# Mutating an antibody Fv against a MarR family protein

The target is a MarR family protein from Natrinema: MSKKSEAESAASSTEEPRPLPEQRFHRLSDLSPSAKFVYKVLCDEGALTQDAITDRTLLPKRTVRYALAKLDQADLVEQRPCIRDARTQYYSPRPIERPDTE

The starting Fv, with VH and VL each numbered sequentially: VH: QVQLVQSGAEVKKPGSSVKVSCKASGYTFTRYYINWVRQAPGQGLEWMGRVHPNAGVTDYAEKFKKRVTITADKSTSTAYMELSSLRSEDTAVYYCARGSRYTYYLDYWGQGTLVTVSS VL: EIVLTQSPDFQSVTPKEKVTITCSANSAIYSLYWYQQKPDQSPKLWVHGASNLASGVPSRFSGSGSGTDFTLTINSLEAEDAATYYCHHSSSSSSTFGGGTKVEIK

Structure prediction before any mutation:
């Protein structure tokens, strides 16, 4: 019932169901080392702007932008506009869950 | 209802460039990749590249990397594919296609744009 | 670089008979998709995640496989199934199609 209900709700609103935490773990494993590093920094520090991520990771700005696009596609980050400046986006990590046997 | 509507057929001379447009509607344009795939007459499908409309980030097939530019205009919900230094082998139907939200399968396709390169 | 090899290139099959199309990758992959294309039409998503039928796809179709070997099966061929079928792999940075398999009614 809950799984069927989730699928029906996703079909009515966004079409494709959101990945589960264990599925996000697998998706992260498919990403580049820089994308994994960006995700780790977000997990450690919470919501950050792209500029803050660049400062924390010391990665090139273009590399951070690429990493965030891949993390977004994998549903590993959530974007929210900054209250003070709607053009600025904050990124927050979405949870992953390691499978029992890796 | 998701739609991808492409610009019309083009006839080009060798050495020139072509820019094909793909107008998206019925969904949040900035959240889904737009892919470009071509098909020469009687041949199979060939992936050219894709763009993330919000970030402007691209991935290109190695074969096309030096000649293709894929862009997106968020204000018009339109993606573009430009192929330069055209040759007769570039004669094909060019498709845009939307990538799925959380994976990379191509769930909605444009109607295709025939580009003919002849001298 | 992932390379997908489809087999056969072409098959002509009597109506109601079983059709089997294979797609082999040169190394193990975790995602494979199938598309149907009829003459003068755009491709349509047919199967995703190796075995999940897209919306509107008849239950006579099934997808299976993992690792390097994947199969699309039509249990009982109908006239409307005459088309070319493509397998597709896509990762976070790249994408590739198989060469296609054309299925005709004998």
């Amino acid at each position: 019932m809950s799984k069927k209900s989730e699928a029906e709700s996703a079909a009515s609103s966004t079409e494709e169901p959101r990945p589960l935490p264990e599925q996000r773990f697998h998706r992260l494993s498919d990403l580049s080392p820089s994308a994994k590093f960006v995700y780790k920094v977000l997990c450690d520090e919470g919501a950050l702007t792209q500029d803050a991520i660049t400062d924390r990771t010391l990665l090139p700005k273009r590399t951070v932008r690429y990493a965030l696009a891949k993390l977004d596609q994998a549903d590993l980050v959530e974007q929210r506009p900054c209250i003070r400046d709607a053009r600025t986006q904050y990124y927050s990590p979405r949870p992953i869950e390691r499978p029992d046997t890796e | 209802q998701v739609q991808l509507v492409q610009s019309g057929a083009e006839v080009k001379k060798p050495g020139s460039s072509v820019k094909v447009s793909c107008k998206a509607s019925g969904y949040t344009f900035t959240r889904y990749y737009i892919n470009w795939v071509r098909q020469a007459p009687g041949q199979g499908l060939e992936w050219m590249g894709r763009v993330h409309p919000n970030a402007g980030v691209t991935d290109y097939a190695e074969k096309f990397k030096k000649r293709v530019t894929i862009t997106a205009d968020k204000s018009t919900s339109t993606a573009y594919m430009e192929l330069s230094s055209l040759r007769s082998e570039d004669t094909a139907v060019y498709y845009c296609a939307r990538g799925s939200r959380y994976t990379y399968y191509l769930d909605y396709w444009g109607q295709g744009t025939l580009v003919t390169v002849s001298s | 670089e992932i390379v997908l090899t489809q087999s056969p290139d072409f098959q002509s099959v009597t109506p109601k008979e079983k059709v089997t199309i294979t797609c082999s990758a040169n190394s193990a992959i975790y995602s494979l998709y199938w598309y149907q294309q009829k003459p003068d039409q755009s491709p349509k998503l047919w199967v995703h995640g190796a075995s999940n039928l897209a919306s509107g796809v008849p239950s006579r179709f099934s997808g299976s496989g993992s690792g390097t070997d994947f199969t699309l099966t039509i249990n009982s061929l109908e006239a409307e199934d005459a088309a070319t079928y493509y397998c597709h792999h896509s990762s976070s940075s790249s994408s590739t199609f198989g060469g296609g398999t054309k299925v005709e009614i004998k």

All structures and effects on binding are computed rather than measured, so they may be mistaken.

## Trial 1

In brief, what is the expected effect of mutating VH tyrosine 33 to phenylalanine?

It is expected to diminish binding greatly. In CDR-H1, Tyr33 hydrogen-bonds to target Lys70 and rests against target Gln73. Phenylalanine keeps the ring but lacks the hydroxyl, and the variant cannot be placed reliably on the target, which suggests that the hydrogen bond matters. The starting design remains the template for the next mutation.

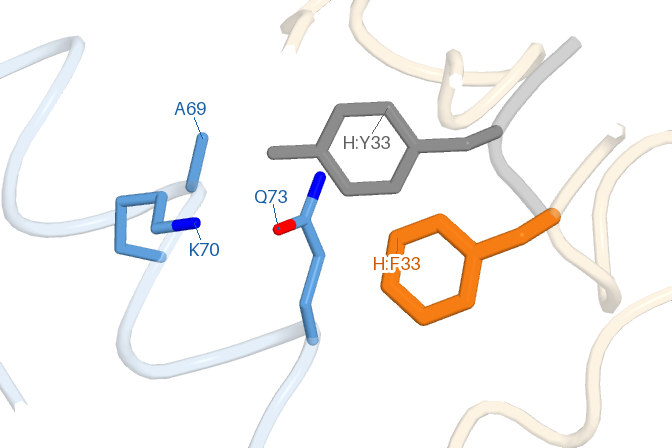
VH tyrosine 33 (gray) to phenylalanine (orange), with target Ala69, Lys70 and Gln73 (blue). These views use one predicted model apiece and draw its polar contacts as dashes; the discussion ignores those that don't recur across predictions.

## Trial 2

What does mutating VH tyrosine 32 to threonine do to binding?

It impairs predicted binding. This CDR-H1 tyrosine only grazes target Glu15, and the shorter threonine makes no lasting contact. Lost reach may contribute, though so faint a contact hardly explains the result. The template keeps Tyr32.

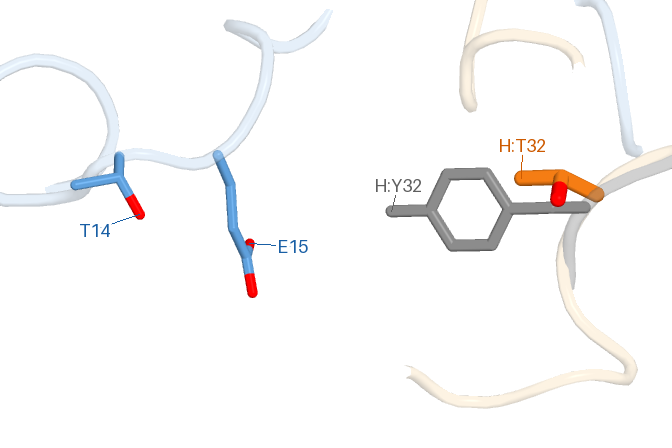
VH tyrosine 32 to threonine, with target Thr14 and Glu15.

## Trial 3

How does mutating VH tyrosine 108 to leucine affect the bound state?

The modelled bound state is strongly destabilised. Tyr108, in CDR-H3, has no persistent contact with the target, yet with leucine the binding arrangement becomes uncertain. The contacts offer no explanation, although the ring may support the loop from within the antibody. The mutation is dropped.

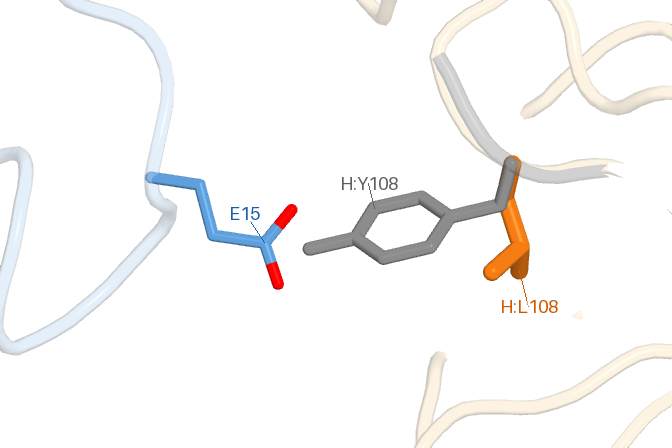
VH tyrosine 108 to leucine, with the variant laid onto the earlier design's pose and target Glu15 drawn.

## Trial 4

True or false: would the VH threonine 103 to leucine variant outperform the template?

False: it is predicted to bind far worse. Thr103 in CDR-H3 hydrogen-bonds through its backbone to target Gln73, whereas the variant has no dependable placement. Leucine has the same backbone groups, so the effect may be indirect, with the larger side chain disturbing the loop's fit. Thr103 stays.

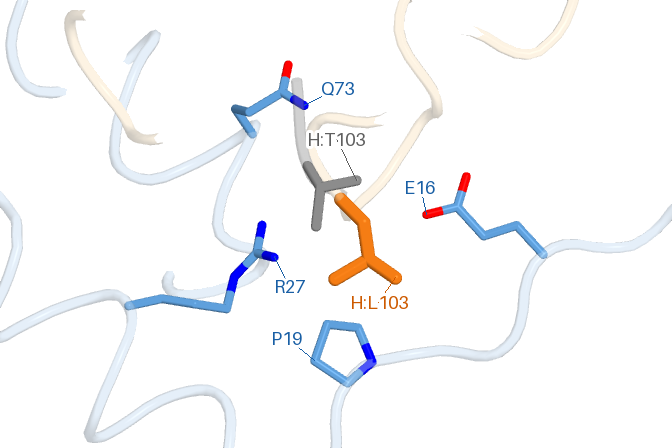
VH threonine 103 to leucine, with target Glu16, Pro19, Arg27 and Gln73.

## Trial 5

What effect should we expect from mutating VH tyrosine 105 to arginine?

Binding is expected to fall sharply. Tyr105 in CDR-H3 brushes target Glu16. Arginine could in principle pair with that acid, but no trustworthy arrangement of the complex emerges. A long, charged side chain may be hard to accommodate here, though the contacts do not show why. The template is unchanged.

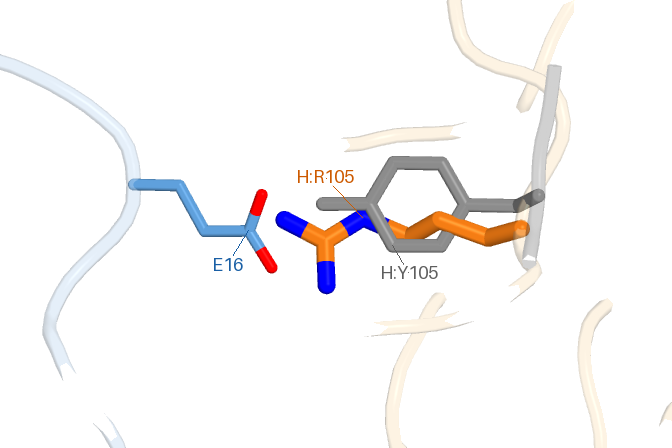
VH tyrosine 105 to arginine, with target Glu16.

## Trial 6

Can you explain what mutating VL tyrosine 30 to arginine does to binding?

It enhances predicted binding. Tyr30 in CDR-L1 has no lasting hold on the target. Arginine forms a salt bridge with Asp30 in a target helix, and it also lies against target His26 and hydrogen-bonds to that residue's backbone. Its length and positive charge appear to suit this acidic spot. The variant becomes the template.

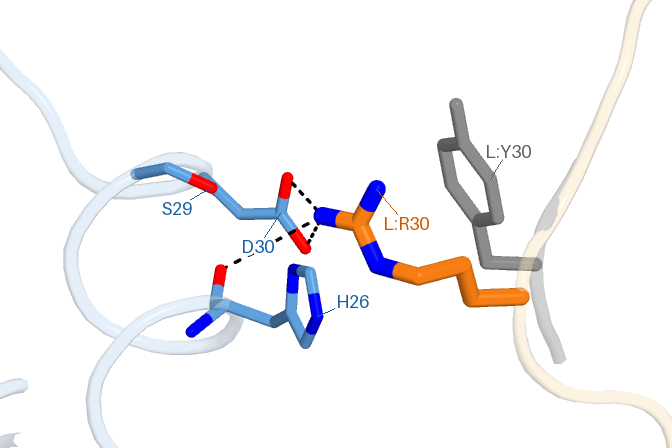
VL tyrosine 30 to arginine, with target His26, Ser29 and Asp30.

## Trial 7

How would you characterise the impact of mutating VH histidine 52 to valine?

The bound state is predicted to be destabilised. His52 in CDR-H2 sits against target Ala69, while valine only skims target Ala69 and Gln73, and the antibody shifts. VH Tyr33 loses its hydrogen bond to target Lys70, VH Ser100 its backbone bond to target Gln73, and VH Arg101 its salt bridge with target Asp72. New contacts from VH Val2 and Thr28 to target Thr14 and Glu15, respectively, apparently fail to compensate. His52 stays.

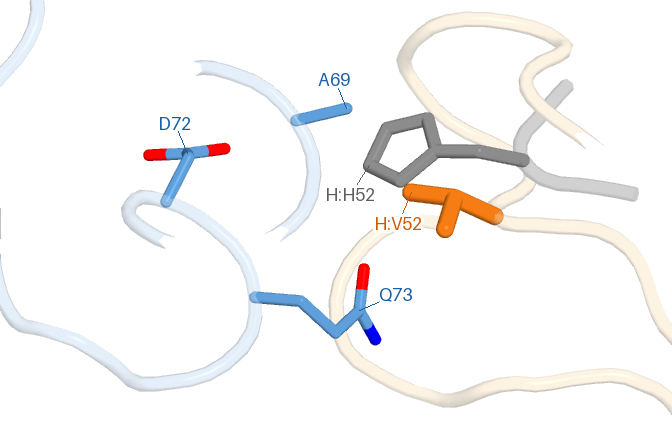
VH histidine 52 to valine, with target Ala69, Asp72 and Gln73.

## Trial 8

Is it true that the VH glycine 99 to leucine variant would outperform the template?

Yes, it is predicted to bind better. Gly99 in CDR-H3 has no side chain and no stable target contact. Leucine reaches target Gln73 and packs against it, which seems to outweigh the loss of packing between VH Tyr105 and target Glu16. VH Leu99 joins VL Arg30 in the template.

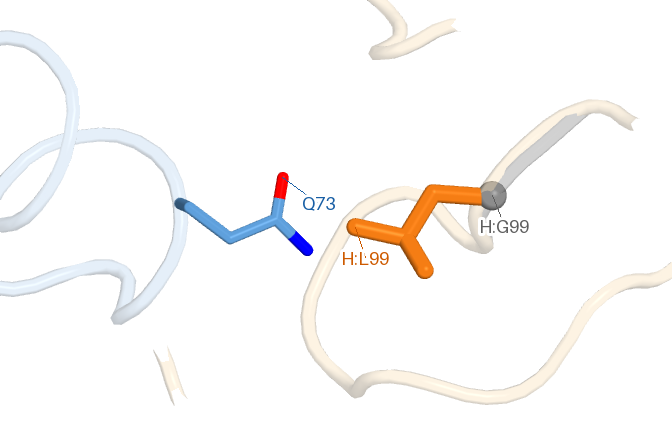
VH glycine 99 to leucine, with the old binder laid onto the new pose and target Gln73 drawn.

## Trial 9

In short, what is the expected effect of mutating VH alanine 55 to tryptophan?

It is expected to enhance binding. Ala55 in CDR-H2 touches only target Arg65. Tryptophan keeps that contact and spreads over Leu68, Ala69 and Asp72 on the target helix, as well as Tyr91 on a target strand. The broad indole ring probably buries surface that a methyl group leaves exposed. Trp55 is carried forward.

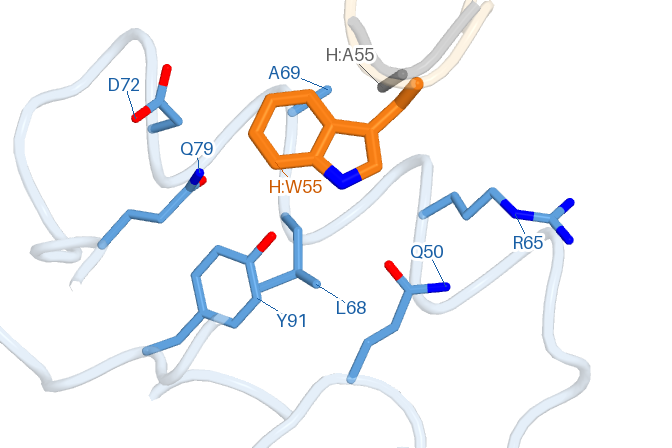
VH alanine 55 to tryptophan, with target residues including Arg65, Leu68, Ala69, Asp72 and Tyr91.

## Trial 10

What does mutating VH tyrosine 33 to arginine do to binding?

It severely impairs predicted binding. Arginine still lies against target Gln73, but it hydrogen-bonds to the backbone of target Ala69 instead of to target Lys70. Nearby, VH His52 trades packing on target Ala69 for a hydrogen bond to target Asp72. As with phenylalanine, the likely cost is the lost bond to the lysine. The template keeps Tyr33.

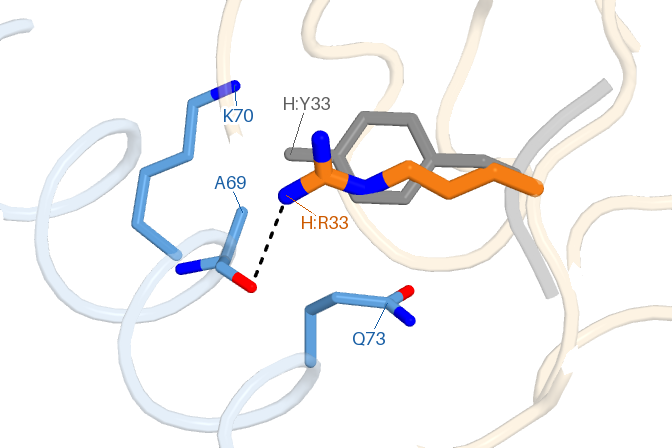
VH tyrosine 33 to arginine, with target Ala69, Lys70 and Gln73.

## Trial 11

How does mutating VL arginine 30 to phenylalanine affect the bound state?

The computed bound state is destabilised. The salt bridge with target Asp30 and the packing against target His26 disappear, and phenylalanine, like the original tyrosine, finds no steady partner. VL Ser92 gains hydrogen bonds to target Asp30, but these seem a poor substitute for the charge pair. VL Arg30 is retained.

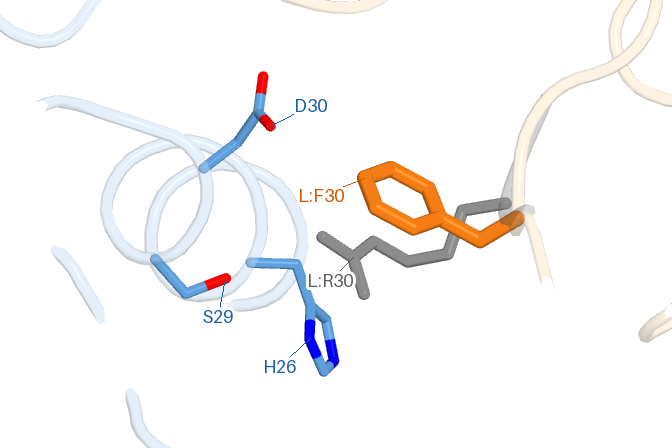
VL arginine 30 to phenylalanine, with target His26, Ser29 and Asp30.

## Trial 12

True or false: would the VH tyrosine 33 to lysine variant outperform the template?

False: its predicted binding is much weaker. Lysine preserves packing on target Gln73 but replaces the hydrogen bond to target Lys70 with a nearby like charge. Repulsion may add to the damage, but neutral phenylalanine also fares badly. The common cause is probably that phenylalanine, arginine and lysine all lack tyrosine's hydrogen-bond acceptor. The template is unchanged.

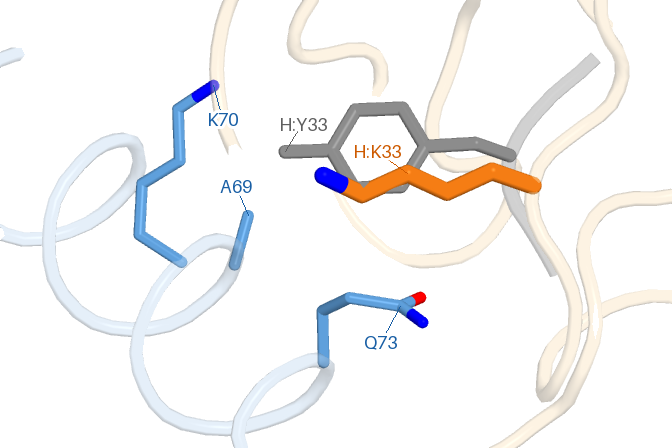
VH tyrosine 33 to lysine, with target Ala69, Lys70 and Gln73.

## Trial 13

What effect should we expect from mutating VH tyrosine 105 to glycine?

Binding is expected to improve. Tyrosine makes only glancing contact with target Glu16 and glycine has no steady contact, so the gain seems indirect. VH Tyr32 now hydrogen-bonds to target Glu16, and VH Arg31 forms a salt bridge with target Asp72, though it also nears the positive target Arg18. In exchange, VH Arg101 loses a backbone hydrogen bond to target Gln73, and VH Tyr102 loses hydrogen bonds to target Glu16 and Arg18.

Removing bulk may let the loops resettle in a way that arginine does not allow. Gly105 enters the template.

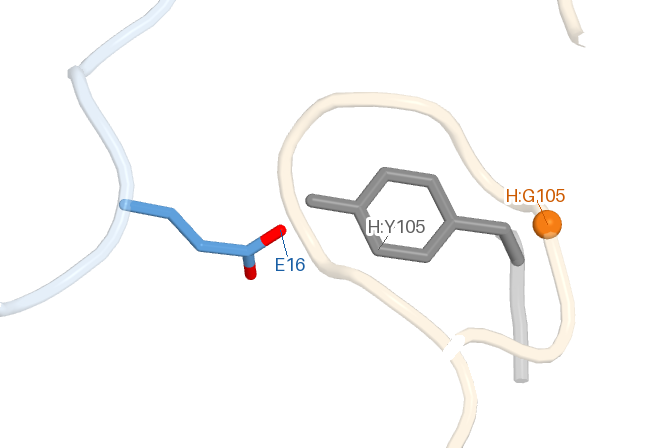
VH tyrosine 105 to glycine, with target Glu16.

## Trial 14

Can you explain what mutating VH leucine 99 to tyrosine does to binding?

It leaves predicted binding about the same. Both side chains press against target Gln73, supplying the packing that glycine lacks. VH Tyr33 gains contact with target Ala69 and VL Arg30 with target His26, while VH Tyr104 loses a hydrogen bond to the backbone of target Gln73. These changes may cancel out. Leu99 stays.

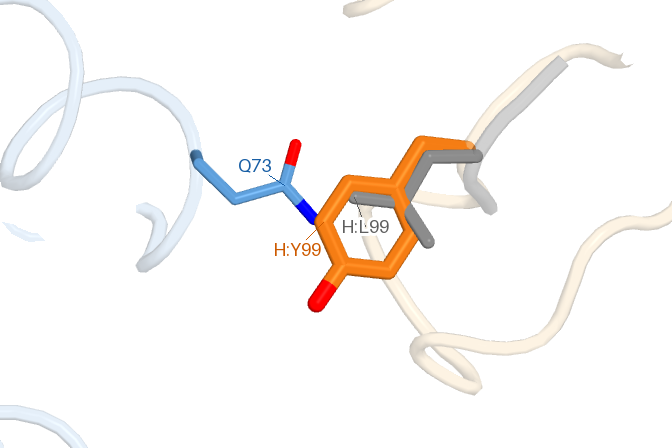
VH leucine 99 to tyrosine, with target Gln73.

## Trial 15

How would you characterise the impact of mutating VL serine 93 to arginine?

The modelled bound state is about as stable as before. Ser93 in CDR-L3 scarcely reaches target Tyr66, whereas arginine lies against it and forms a hydrogen bond. The cost of ordering and desolvating a flexible, charged side chain may offset those contacts. The template keeps Ser93.

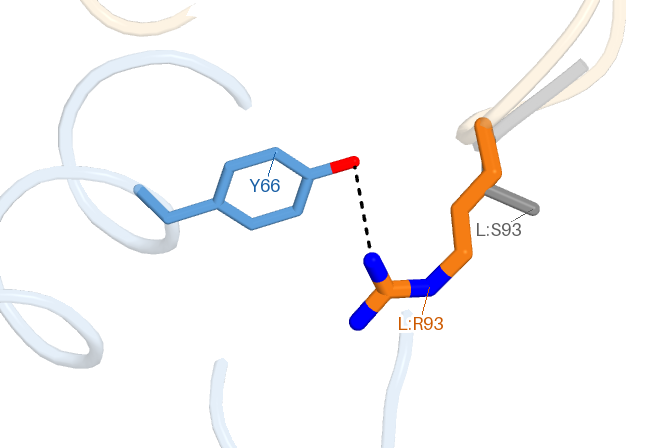
VL serine 93 to arginine, with target Tyr66.

## Trial 16

Is it true that the VH aspartate 59 to threonine variant would outperform the template?

No, it is predicted to underperform by a wide margin. Asp59 in CDR-H2 forms a salt bridge with target Lys70, and both touches and hydrogen-bonds to target Tyr66. Neutral threonine keeps none of this, and VH Tyr33 also loses its hold on the lysine. The carboxylate thus appears to organise the contacts around target Lys70. Asp59 is retained.

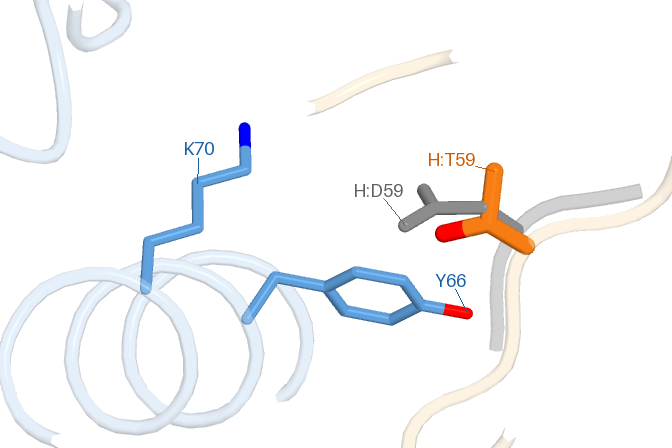
VH aspartate 59 to threonine, with target Tyr66 and Lys70.

## What the predictions favour

The best design is the template from trial 13, which carries VL Arg30 and VH Trp55, Leu99 and Gly105. It is predicted to bind far better than the starting design, and its interface is modelled with confidence.

Its sequence is: VH: QVQLVQSGAEVKKPGSSVKVSCKASGYTFTRYYINWVRQAPGQGLEWMGRVHPNWGVTDYAEKFKKRVTITADKSTSTAYMELSSLRSEDTAVYYCARLSRYTYGLDYWGQGTLVTVSS VL: EIVLTQSPDFQSVTPKEKVTITCSANSAIRSLYWYQQKPDQSPKLWVHGASNLASGVPSRFSGSGSGTDFTLTINSLEAEDAATYYCHHSSSSSSTFGGGTKVEIK

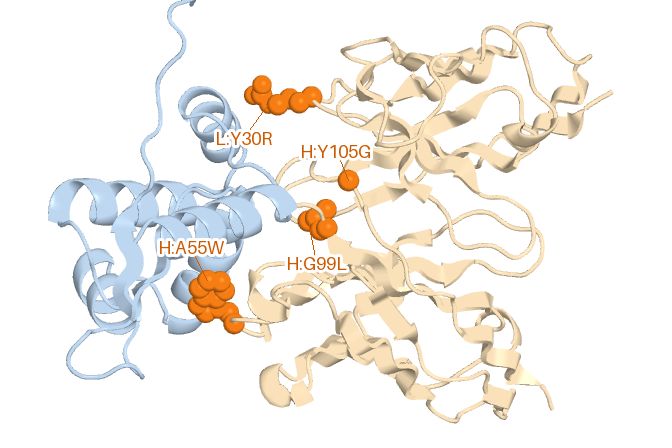
The whole final complex, with the target pale blue, the binder pale orange and the side chains that differ from the start as orange spheres.

The predictions favour a binder centred on the target helix from Arg65 to Ala74. Target Lys70 wants a hydrogen-bonding tyrosine at VH 33 and an acid at VH 59. Along the same helix, histidine is preferred to valine at VH 52, a broad aromatic ring suits VH 55, and either leucine or tyrosine at VH 99 covers target Gln73.

Beyond the helix, the predictions favour a long, positive side chain at VL 30 to pair with target Asp30, and glycine at VH 105 near the target's Glu16 loop. VH Arg101, Tyr102 and Tyr104 also line the modelled interface, although no mutation tests them.

The mutations to avoid are those that take away the partners of target Lys70 or put positive charge at VH 33 or 105. VH Tyr32, Thr103 and Tyr108 are also best kept, since the replacement tried at each weakens predicted binding even though these side chains have little or no target contact in the starting design.